The surface this antibody Fv covers is a stretch of beta sheet, where valines lie among charged side chains, together with a turn carrying a lysine and an asparagine and the edge of an acidic loop. It belongs to an SCP2 domain-containing protein from Actinomycetota.

Target sequence: MNDTRTIQFRVVMAKNDERVDGPDDADTVATIAKADAAMDPTVAFMRGKLKITGPTGPLFDALSSGRAAEVIARLLAG

Starting design: VH: EVKLEESGGGLVQPGGSMKLSCVASGFRYNGPTRNWVRQSPEKGLEWVAEILDPVLPDGTHYAESVKGRFTISRDDSKSSVYLQMNNLRPEDTGIYYCTRTDRYGLLYWGQGTLVTVSA VL: DIVLTQSPASLAVSLGQRATISCRASESVVRNGKTLLNWFQQKPGQPPKLLIYSASNLFSGVPARFSGSGSGTDFSLNIHPMEEDDIAMYFCQQDTDKSMTFGGGTKLEIK

Computed backbone of the complex, before any changes:
Amino acid sequence: MNDTRTIQFRVVMAKNDERVDGPDDADTVATIAKADAAMDPTVAFMRGKLKITGPTGPLFDALSSGRAAEVIARLLAG
Amino acid sequence: EVKLEESGGGLVQPGGSMKLSCVASGFRYNGPTRNWVRQSPEKGLEWVAEILDPVLPDGTHYAESVKGRFTISRDDSKSSVYLQMNNLRPEDTGIYYCTRTDRYGLLYWGQGTLVTVSA
Amino acid sequence: DIVLTQSPASLAVSLGQRATISCRASESVVRNGKTLLNWFQQKPGQPPKLLIYSASNLFSGVPARFSGSGSGTDFSLNIHPMEEDDIAMYFCQQDTDKSMTFGGGTKLEIK
Repeated sequence: MNDTRTIQFRVVMAKNDERVDGPDDADTVATIAKADAAMDPTVAFMRGKLKITGPTGPLFDALSSGRAAEVIARLLAG
Repeated sequence: EVKLEESGGGLVQPGGSMKLSCVASGFRYNGPTRNWVRQSPEKGLEWVAEILDPVLPDGTHYAESVKGRFTISRDDSKSSVYLQMNNLRPEDTGIYYCTRTDRYGLLYWGQGTLVTVSA
Repeated sequence: DIVLTQSPASLAVSLGQRATISCRASESVVRNGKTLLNWFQQKPGQPPKLLIYSASNLFSGVPARFSGSGSGTDFSLNIHPMEEDDIAMYFCQQDTDKSMTFGGGTKLEIK
């Protein structure tokens, strides 16, 4: 069935310098610092480096599909 | 609707202490940098302290005039930022605003809380 | 610290005319091709509100009669035509890799 829940990814490059993918009103927001963004996102989440606000389901879907890795890598590269 | 609300201001004697609070509501994400900025007729607008996104290291910084006396902190479970002010001086008197940045800088400001340091 | 010097401290302008407020920085506020100079409006009893970011970009919802210009160290805020709603204090602000600072403010009134 269609899952209508949304996710925003944020890579924090430096003070006041964020790269964002996804809507600002997303149900889930996943955030990682530049220094950790090259790490596998599942490992980053387990180590507390990829932080989440909101329900975990959208993040787990993005992790299992490879979308989280794709989005974070794109945001890091600019 | 998003907003920032300060509280905790009031009258205090020189040498005293006070803790200000700032609650953010309506934001999906509360990690962006928060600041305290104060305003007085004598000095105008004056940056006091910042606390950066918790994913960043070494995330607290202070104006030289308050370093060692003021401590900024955050409690993300309460969507709150605090300013502990110790050894207060008359020149610390002013309206204290909390702010939140985004890509435009200091876009979000609270209404301010008045701190008066007087004998 | 980067000192921002605003002039004039007080300005009275007739309705419909042009108001110009200057802000001069003690050193360049340009970092990585971005000019980190913003303008704020403040009315009595209210916090400052963002008008212009990055020297010349009009923030969403701000009337088109506001404009910003300048480079490096010398900046201007222009209001044309002047309206009663524009009576306020105006501040420039920089937020570079040095401590954030504000200009001393300009009180804008109707002549």

The structures here are modeled, so read every effect on binding as a prediction rather than a measurement. Binder residues carry VH or VL and are numbered sequentially along each chain; residues without a chain label are the target's. Each variant is built on the reference, the best design so far, and compared with it.

## Variant 1

Problem: VH Tyr29 lies against Arg10, Val29 and Thr31, and VH Thr33 hydrogen-bonds to Asn16. Is predicted binding impaired by VH Tyr29Ile + VH Thr33Ser?

Solution: No, it's about the same, and the starting design remains the reference. Serine keeps a hydroxyl and the hydrogen bond, while isoleucine loses steady contact. New links may compensate: VH Asp53 forms a salt bridge with Arg10, and VL Thr96 a backbone hydrogen bond with Lys15.

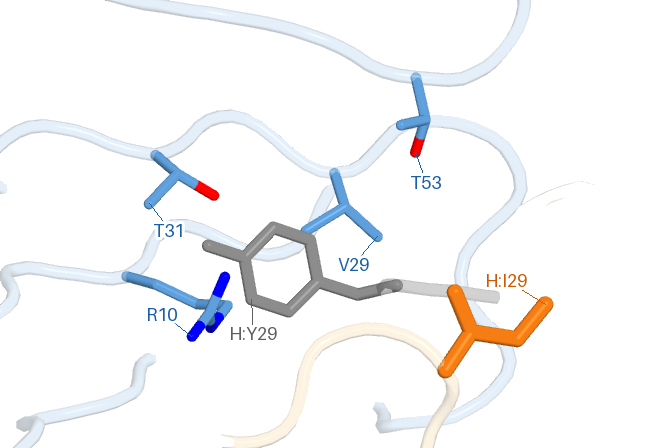
VH Tyr29Ile beside Arg10, Val29 and Thr31, with the old side chain gray, the new one orange and target residues blue. Only one of the repeated predictions is pictured each time, with dashes for its possible hydrogen bonds; only those that persist from model to model count as bonds in the text.

## Variant 2

Problem: VH Arg28 rests on Asp25, and VH Leu56 on Val12. Does VH Arg28Lys + VH Leu56Pro weaken or strengthen the modeled grip?

Solution: It weakens it greatly. Lysine only grazes the acidic loop, and proline leaves Val12. Proline may distort CDR-H2 by restricting its backbone, though the pair does not isolate that effect.

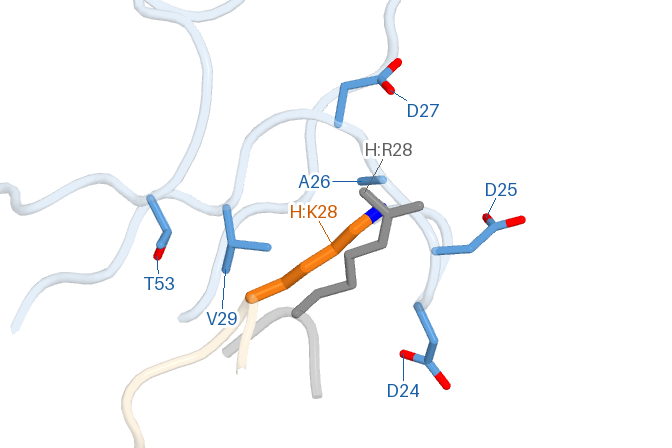
VH Arg28Lys near Asp24, Asp25 and Asp27.

## Variant 3

Problem: VH Glu50 and VH Leu52 both lean on Lys15, the glutamate adding a salt bridge. Would VH Glu50Asp + VH Leu52Ile make predicted binding worse or better?

Solution: Neither, so the reference stands. The shorter aspartate gives up packing but keeps the salt bridge, and isoleucine still meets Lys15. An acid with a hydrophobic neighbor seems to suit this lysine in either form.

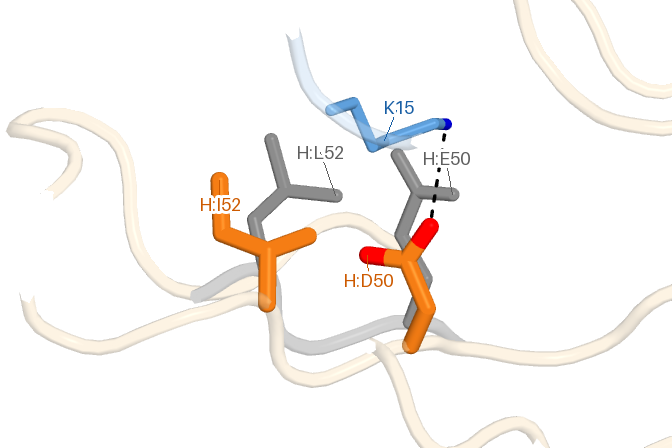
VH Glu50Asp + VH Leu52Ile around Lys15.

## Variant 4

Problem: VH Leu56 touches Val12, VH Thr101 hydrogen-bonds to Asn16, and VL Asp95 pairs with Lys15. Judge VH Leu56Thr + VH Thr101Arg + VL Asp95Leu: does computed binding drop?

Solution: Yes, steeply. Arginine and leucine both reach Asn16, but a salt bridge to Lys15 disappears, threonine scarcely meets Val12, and VH Thr33 releases Asn16. These losses probably outweigh the gains, which include a salt bridge from VH Arg28 to Asp27.

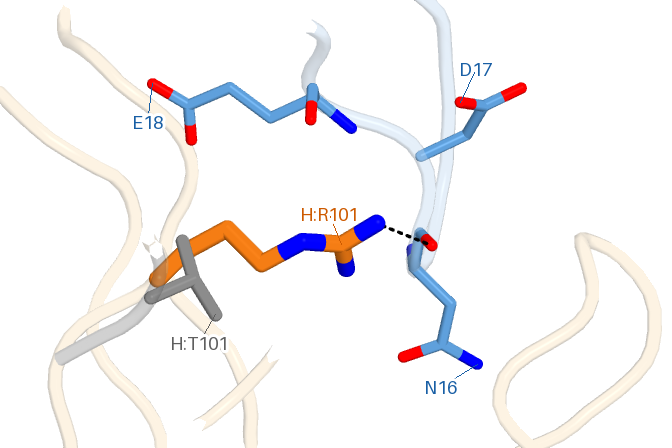
VH Thr101Arg near Asn16, Asp17 and Glu18, with the old binder superimposed on the new pose.

## Variant 5

Problem: VH Asp53 and VH Leu56 both contact Val12, with the aspartate close to the like charge of Glu18. Is modeled binding impaired by VH Asp53Ala + VH Leu56Asn?

Solution: Yes, it's impaired. Alanine has no lasting contact, and asparagine only brushes Val12 and Ala33. Uncovering the valine, along with losing contacts at Asn16, may cost more than relieving the repulsion saves.

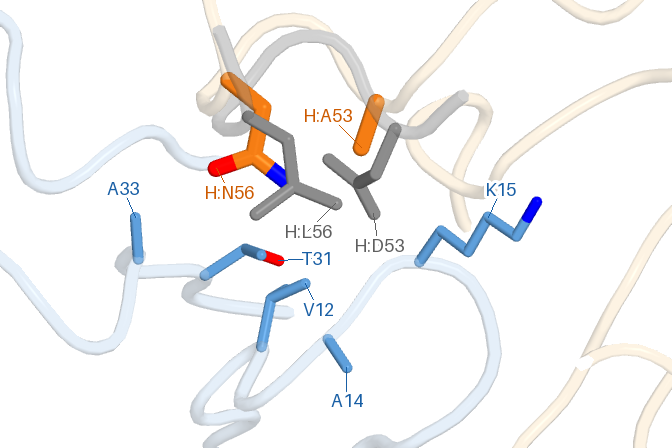
VH Asp53Ala + VH Leu56Asn near Val12, Lys15 and Ala33.

## Variant 6

Problem: VH Arg28 meets Asp25, and VH Leu56 meets Val12. Can you say whether VH Arg28Tyr + VH Leu56Asp weakens or strengthens the predicted grip?

Solution: Neither; it is essentially unchanged, and the reference stays. Tyrosine spreads over Asp24 and Asp25, while aspartate loses touch with the target. The broader ring contact and new backbone hydrogen bonds from CDR-L3 to Lys15 and Asn16 may offset the missing leucine.

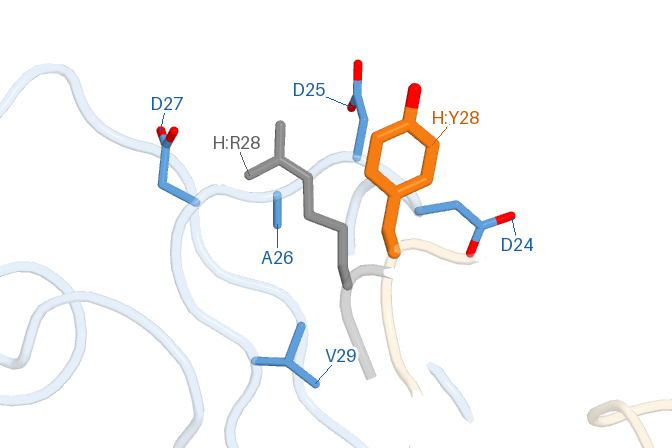
VH Arg28Tyr beside Asp24 and Asp25.

## Variant 7

Problem: VH Arg28 touches Asp25, VH Val55 nestles among Val12, Thr31, Ala33 and Lys51, and VH Thr101 bonds to Asn16. Would VH Arg28Pro + VH Val55Thr + VH Thr101Leu be expected to bind worse or better?

Solution: Much worse. Proline retains Asp25, but threonine loses Val12 and Thr31, and leucine shifts from Asn16 to Lys15. A hydroxyl in a largely nonpolar niche is one plausible cause among the three changes.

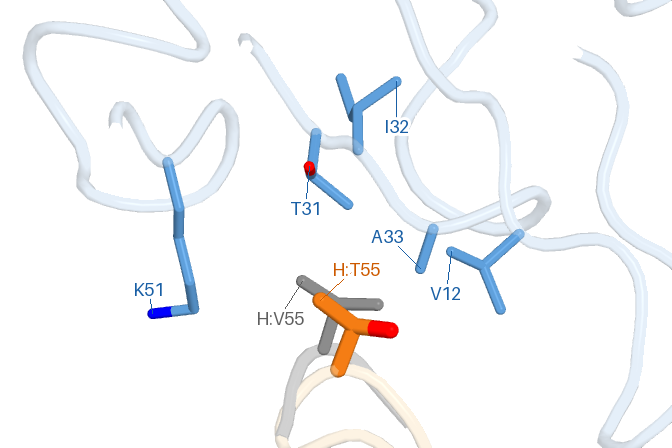
VH Val55Thr among Val12, Thr31, Ala33 and Lys51.

## Variant 8

Problem: VH Tyr29 covers Arg10, Val29 and Thr31, while VH Leu56 sits on Val12. Judge VH Tyr29Ala + VH Leu56Arg: does predicted binding drop?

Solution: Yes, it drops. Arginine still lies against Val12, but alanine hardly reaches the sheet. Losing the ring's broad surface is the likelier explanation, although the added charge could contribute.

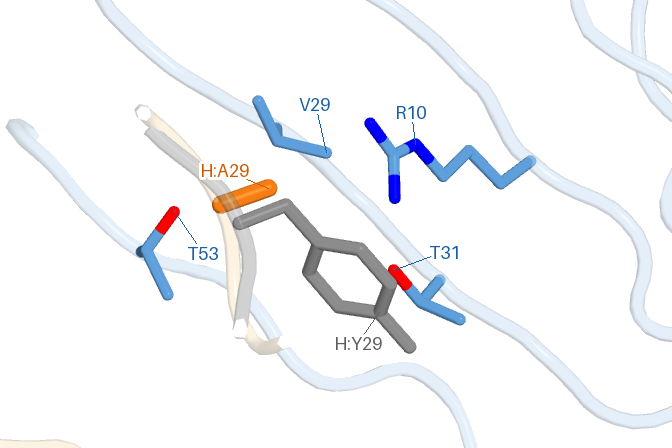
VH Tyr29Ala facing Arg10, Val29, Thr31 and Thr53.

## Variant 9

Problem: VH Thr33 and VH Thr101 each hydrogen-bond to Asn16. Is computed binding impaired by VH Thr33Asn + VH Thr101Glu?

Solution: Yes, it's impaired. Asparagine bonds to the Lys15 backbone instead, and glutamate only skims Asn16. A new backbone bond from VL Asp95 to Asn16 apparently cannot make up for this, and nearby Asp17 and Glu18 may disfavor another acid.

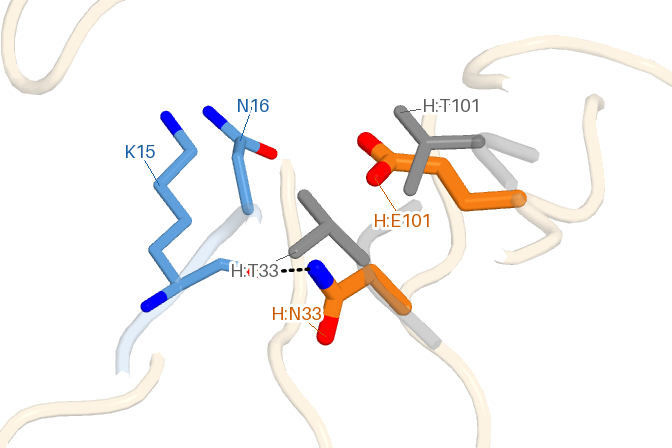
VH Thr33Asn + VH Thr101Glu beside Lys15 and Asn16.

## Variant 10

Problem: VH Tyr29 spans Arg10, Val29 and Thr31, and VH Asp53 and VH Leu56 share Val12. Does VH Tyr29Ile + VH Asp53Glu + VH Leu56Arg weaken or strengthen the modeled grip?

Solution: It weakens it severely. The binder cannot be placed reliably on the target, so there are no contacts to explain the result.

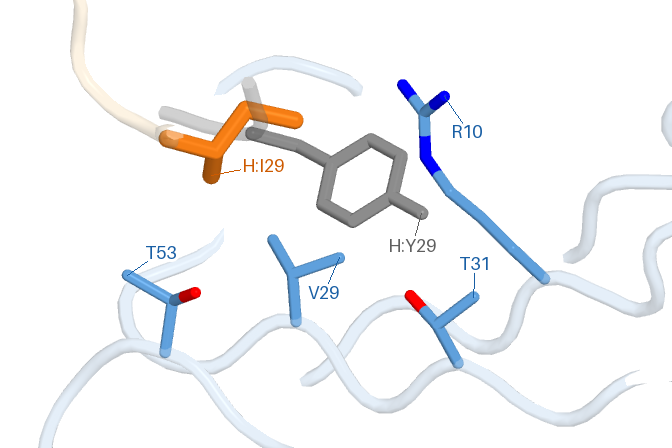
VH Tyr29Ile with Arg10, Val29, Thr31 and Thr53.

## Variant 11

Problem: VH Arg28 rests on Asp25, while VH Leu106 in CDR-H3 has no regular target partner. Would VH Arg28Lys + VH Leu106Pro make predicted binding worse or better?

Solution: Better, and both replacements enter the reference. Lysine keeps Asp25, and proline stays clear of the target. Elsewhere VH Leu56 gains Lys15 and VL Asn32 hydrogen-bonds to the target's Lys34, though VH Thr33 releases Asn16. Proline may help indirectly by shaping CDR-H3, but the contacts do not settle this.

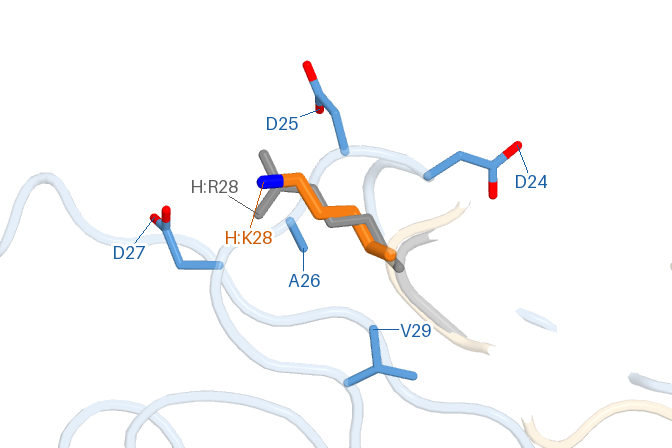
VH Arg28Lys beside Asp24, Asp25 and Ala26.

## Variant 12

Problem: In this reference, VH Thr101 only grazes Lys15, Asn16 and Glu18, and VL Leu36 just reaches Asn16. Judge VH Thr101Ile + VL Leu36Tyr: does computed binding drop?

Solution: No, it climbs, and both are carried forward. Each new side chain settles against Asn16, and tyrosine also hydrogen-bonds to Asp17. Fuller packing around the turn seems to outweigh losing the VL Asp95 salt bridge to Lys15 and the VL Asn32 hydrogen bond.

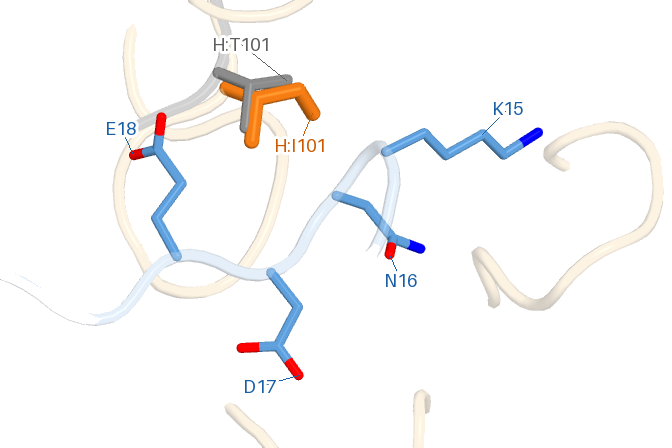
VH Thr101Ile near Lys15, Asn16, Asp17 and Glu18.

## Variant 13

Problem: VH Asp53 sits near Glu18, VL Asn32 now lacks a steady partner, and VL Asp95 holds Asn16 through backbone and side-chain hydrogen bonds. Is predicted binding impaired by VH Asp53Ser + VL Asn32Ser + VL Asp95Tyr?

Solution: Yes, it's impaired. Neither serine makes firm contact, and tyrosine touches Asn16 without those bonds. VH Arg103 also loses a backbone bond with Glu18, so a thinner polar network is a likely cause.

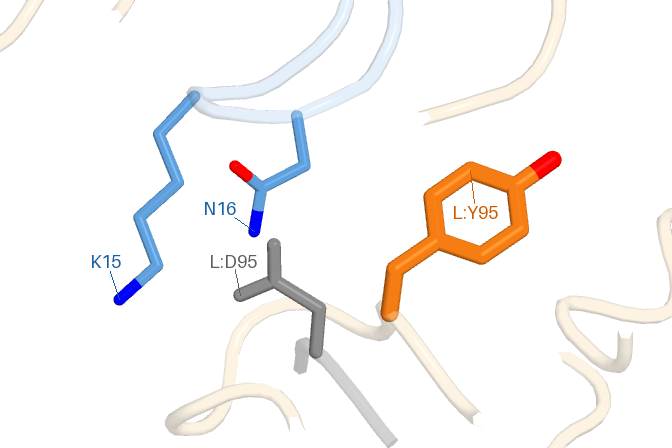
VL Asp95Tyr beside Lys15 and Asn16.

## Variant 14

Problem: VH Tyr29 lies over Arg10, Val29 and Thr31, and VH Leu52 flanks Lys15. Does VH Tyr29Leu + VH Leu52Asn weaken or strengthen the expected grip?

Solution: It weakens it sharply, even though several like-charge encounters disappear. Leucine exchanges Thr31 for Thr53, and asparagine remains against Lys15. Leucine may fit the sheet less well than a flat ring, and an amide may be a poor partner for lysine's hydrocarbon stem.

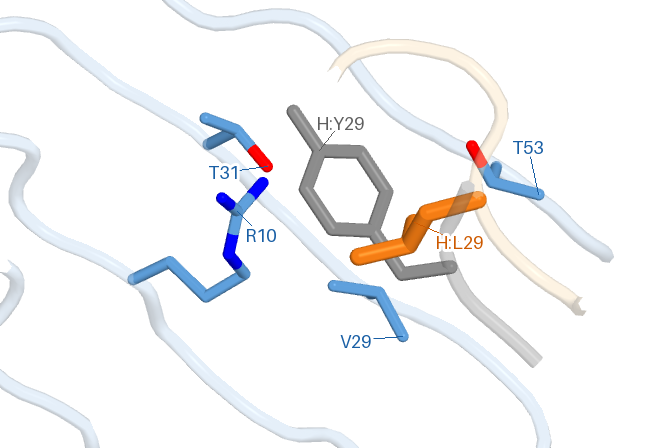
VH Tyr29Leu against Arg10, Val29, Thr31 and Thr53.

## Variant 15

Problem: VH Lys28 touches Asp25, and VL Asn32 has no lasting contact. Would VH Lys28Ala + VL Asn32Arg make modeled binding worse or better?

Solution: Neither, and the reference is unchanged. Alanine still meets Asp25, suggesting that a positive charge is dispensable there. Arginine forms a salt bridge with Asp17, perhaps offset as VL Lys34 leaves that residue and hydrogen bonds to Asn16 and Glu18 are lost.

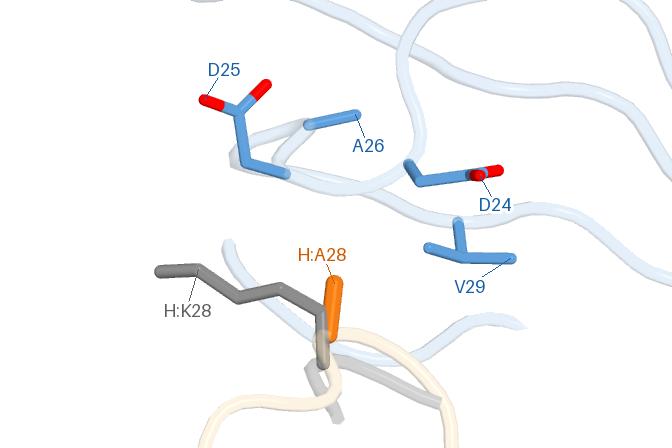
VH Lys28Ala near Asp24, Asp25 and Ala26.

## Variant 16

Problem: VH Tyr29 covers Arg10, Val29 and Thr31; VH Val55 fits among Val12, Thr31, Ala33 and Lys51. Judge VH Tyr29Phe + VH Val55Leu: does predicted binding drop?

Solution: Yes, by a wide margin. Phenylalanine trades Thr31 for Thr53, while leucine gains Ile32 but loses Val12 and Ala33. VH Ile101 also slips off Asn16. Both replacements are conservative, which suggests that the sheet demands a precise fit at one or both positions.

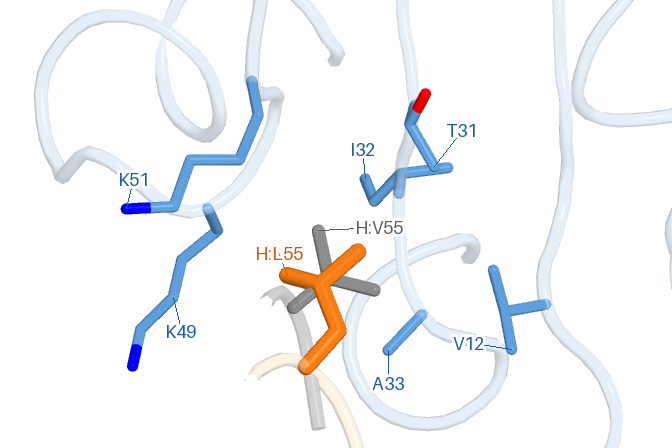
VH Val55Leu among Val12, Thr31, Ile32, Ala33 and Lys51.

## Variant 17

Problem: VH Tyr29 contacts Arg10, Val29 and Thr31, VL Asn32 is unengaged, and VL Thr96 brushes Lys15 and Asn16. Is computed binding impaired by VH Tyr29Leu + VL Asn32Lys + VL Thr96Val?

Solution: Yes, heavily. Leucine retains only Val29, and neither new VL residue holds the target. VH Thr33 and VH Leu56 also let go of Lys15, so reduced contact with both sheet and turn probably contributes.

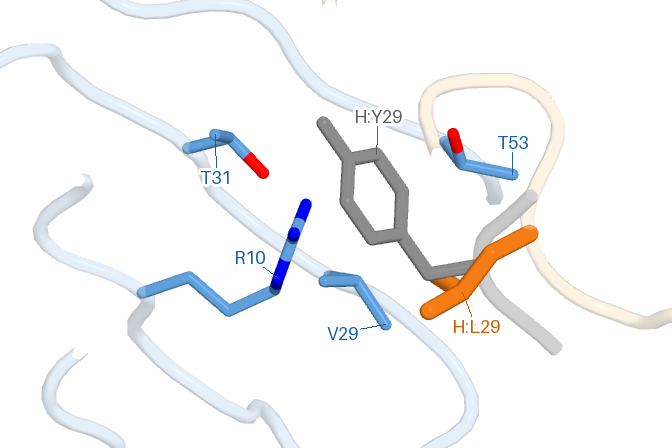
VH Tyr29Leu near Arg10, Val29 and Thr31.

## Variant 18

Problem: VH Leu52 flanks Lys15, VH Tyr104 skims Asn16, and VL Asp95 hydrogen-bonds to Asn16. Does VH Leu52Trp + VH Tyr104Arg + VL Asp95Asn weaken or strengthen the predicted grip?

Solution: It strengthens it, and all three are kept. Tryptophan lies against Lys15, arginine forms a salt bridge with Asp24, and asparagine retains the backbone bond to Asn16. VH Tyr29 gains a hydrogen bond to Thr31, and VH Asp102 no longer crowds Glu18 and Asp24. Better charge matching and a broad ring beside the lysine may both help, though no replacement can be credited alone.

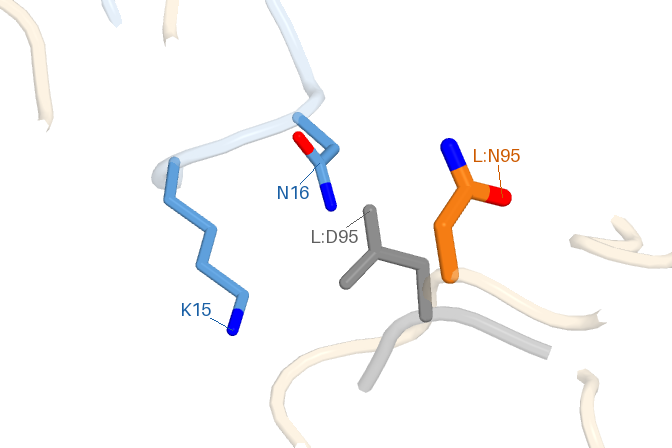
VL Asp95Asn beside Lys15 and Asn16.

## What the target wants

Variant 18 is the overall best and is predicted to bind far better than the start. It carries VH Arg28Lys + VH Leu52Trp + VH Thr101Ile + VH Tyr104Arg + VH Leu106Pro + VL Leu36Tyr + VL Asp95Asn.

Final design: VH: EVKLEESGGGLVQPGGSMKLSCVASGFKYNGPTRNWVRQSPEKGLEWVAEIWDPVLPDGTHYAESVKGRFTISRDDSKSSVYLQMNNLRPEDTGIYYCTRIDRRGPLYWGQGTLVTVSA VL: DIVLTQSPASLAVSLGQRATISCRASESVVRNGKTYLNWFQQKPGQPPKLLIYSASNLFSGVPARFSGSGSGTDFSLNIHPMEEDDIAMYFCQQNTDKSMTFGGGTKLEIK

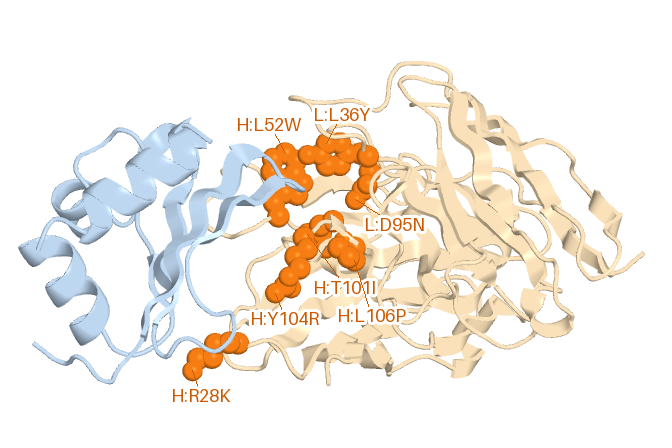
The whole final complex, with the target pale blue, the binder pale orange and side chains that differ from the start as orange spheres.

On the sheet, the predictions favor VH Tyr29 over Arg10, Val29 and Thr31, and compact, nonpolar VH Val55 beside Val12, supported by VH Leu56. Replacements here always come with other changes and mostly fare worse, although VH Ile29 and VH Asp56 are each tolerated in one combination.

At the turn, they favor an acid at VH position 50 and a hydrophobic surface at VH position 52 for Lys15. Asn16 is best served by packing from VH Ile101 and VL Tyr36, with backbone hydrogen bonds from CDR-L3. Bulk alone seems insufficient, since leucine and arginine at VH position 101 appear in much poorer variants.

For the target's acids, the favored design supplies positive partners: VH Arg103 and VH Arg104 at Asp24, and VL Lys34 at Asp17. VH position 28 accepts varied side chains. The predictions argue against giving up sheet packing or hydrogen bonds at the turn merely to add a salt bridge or remove a repulsion.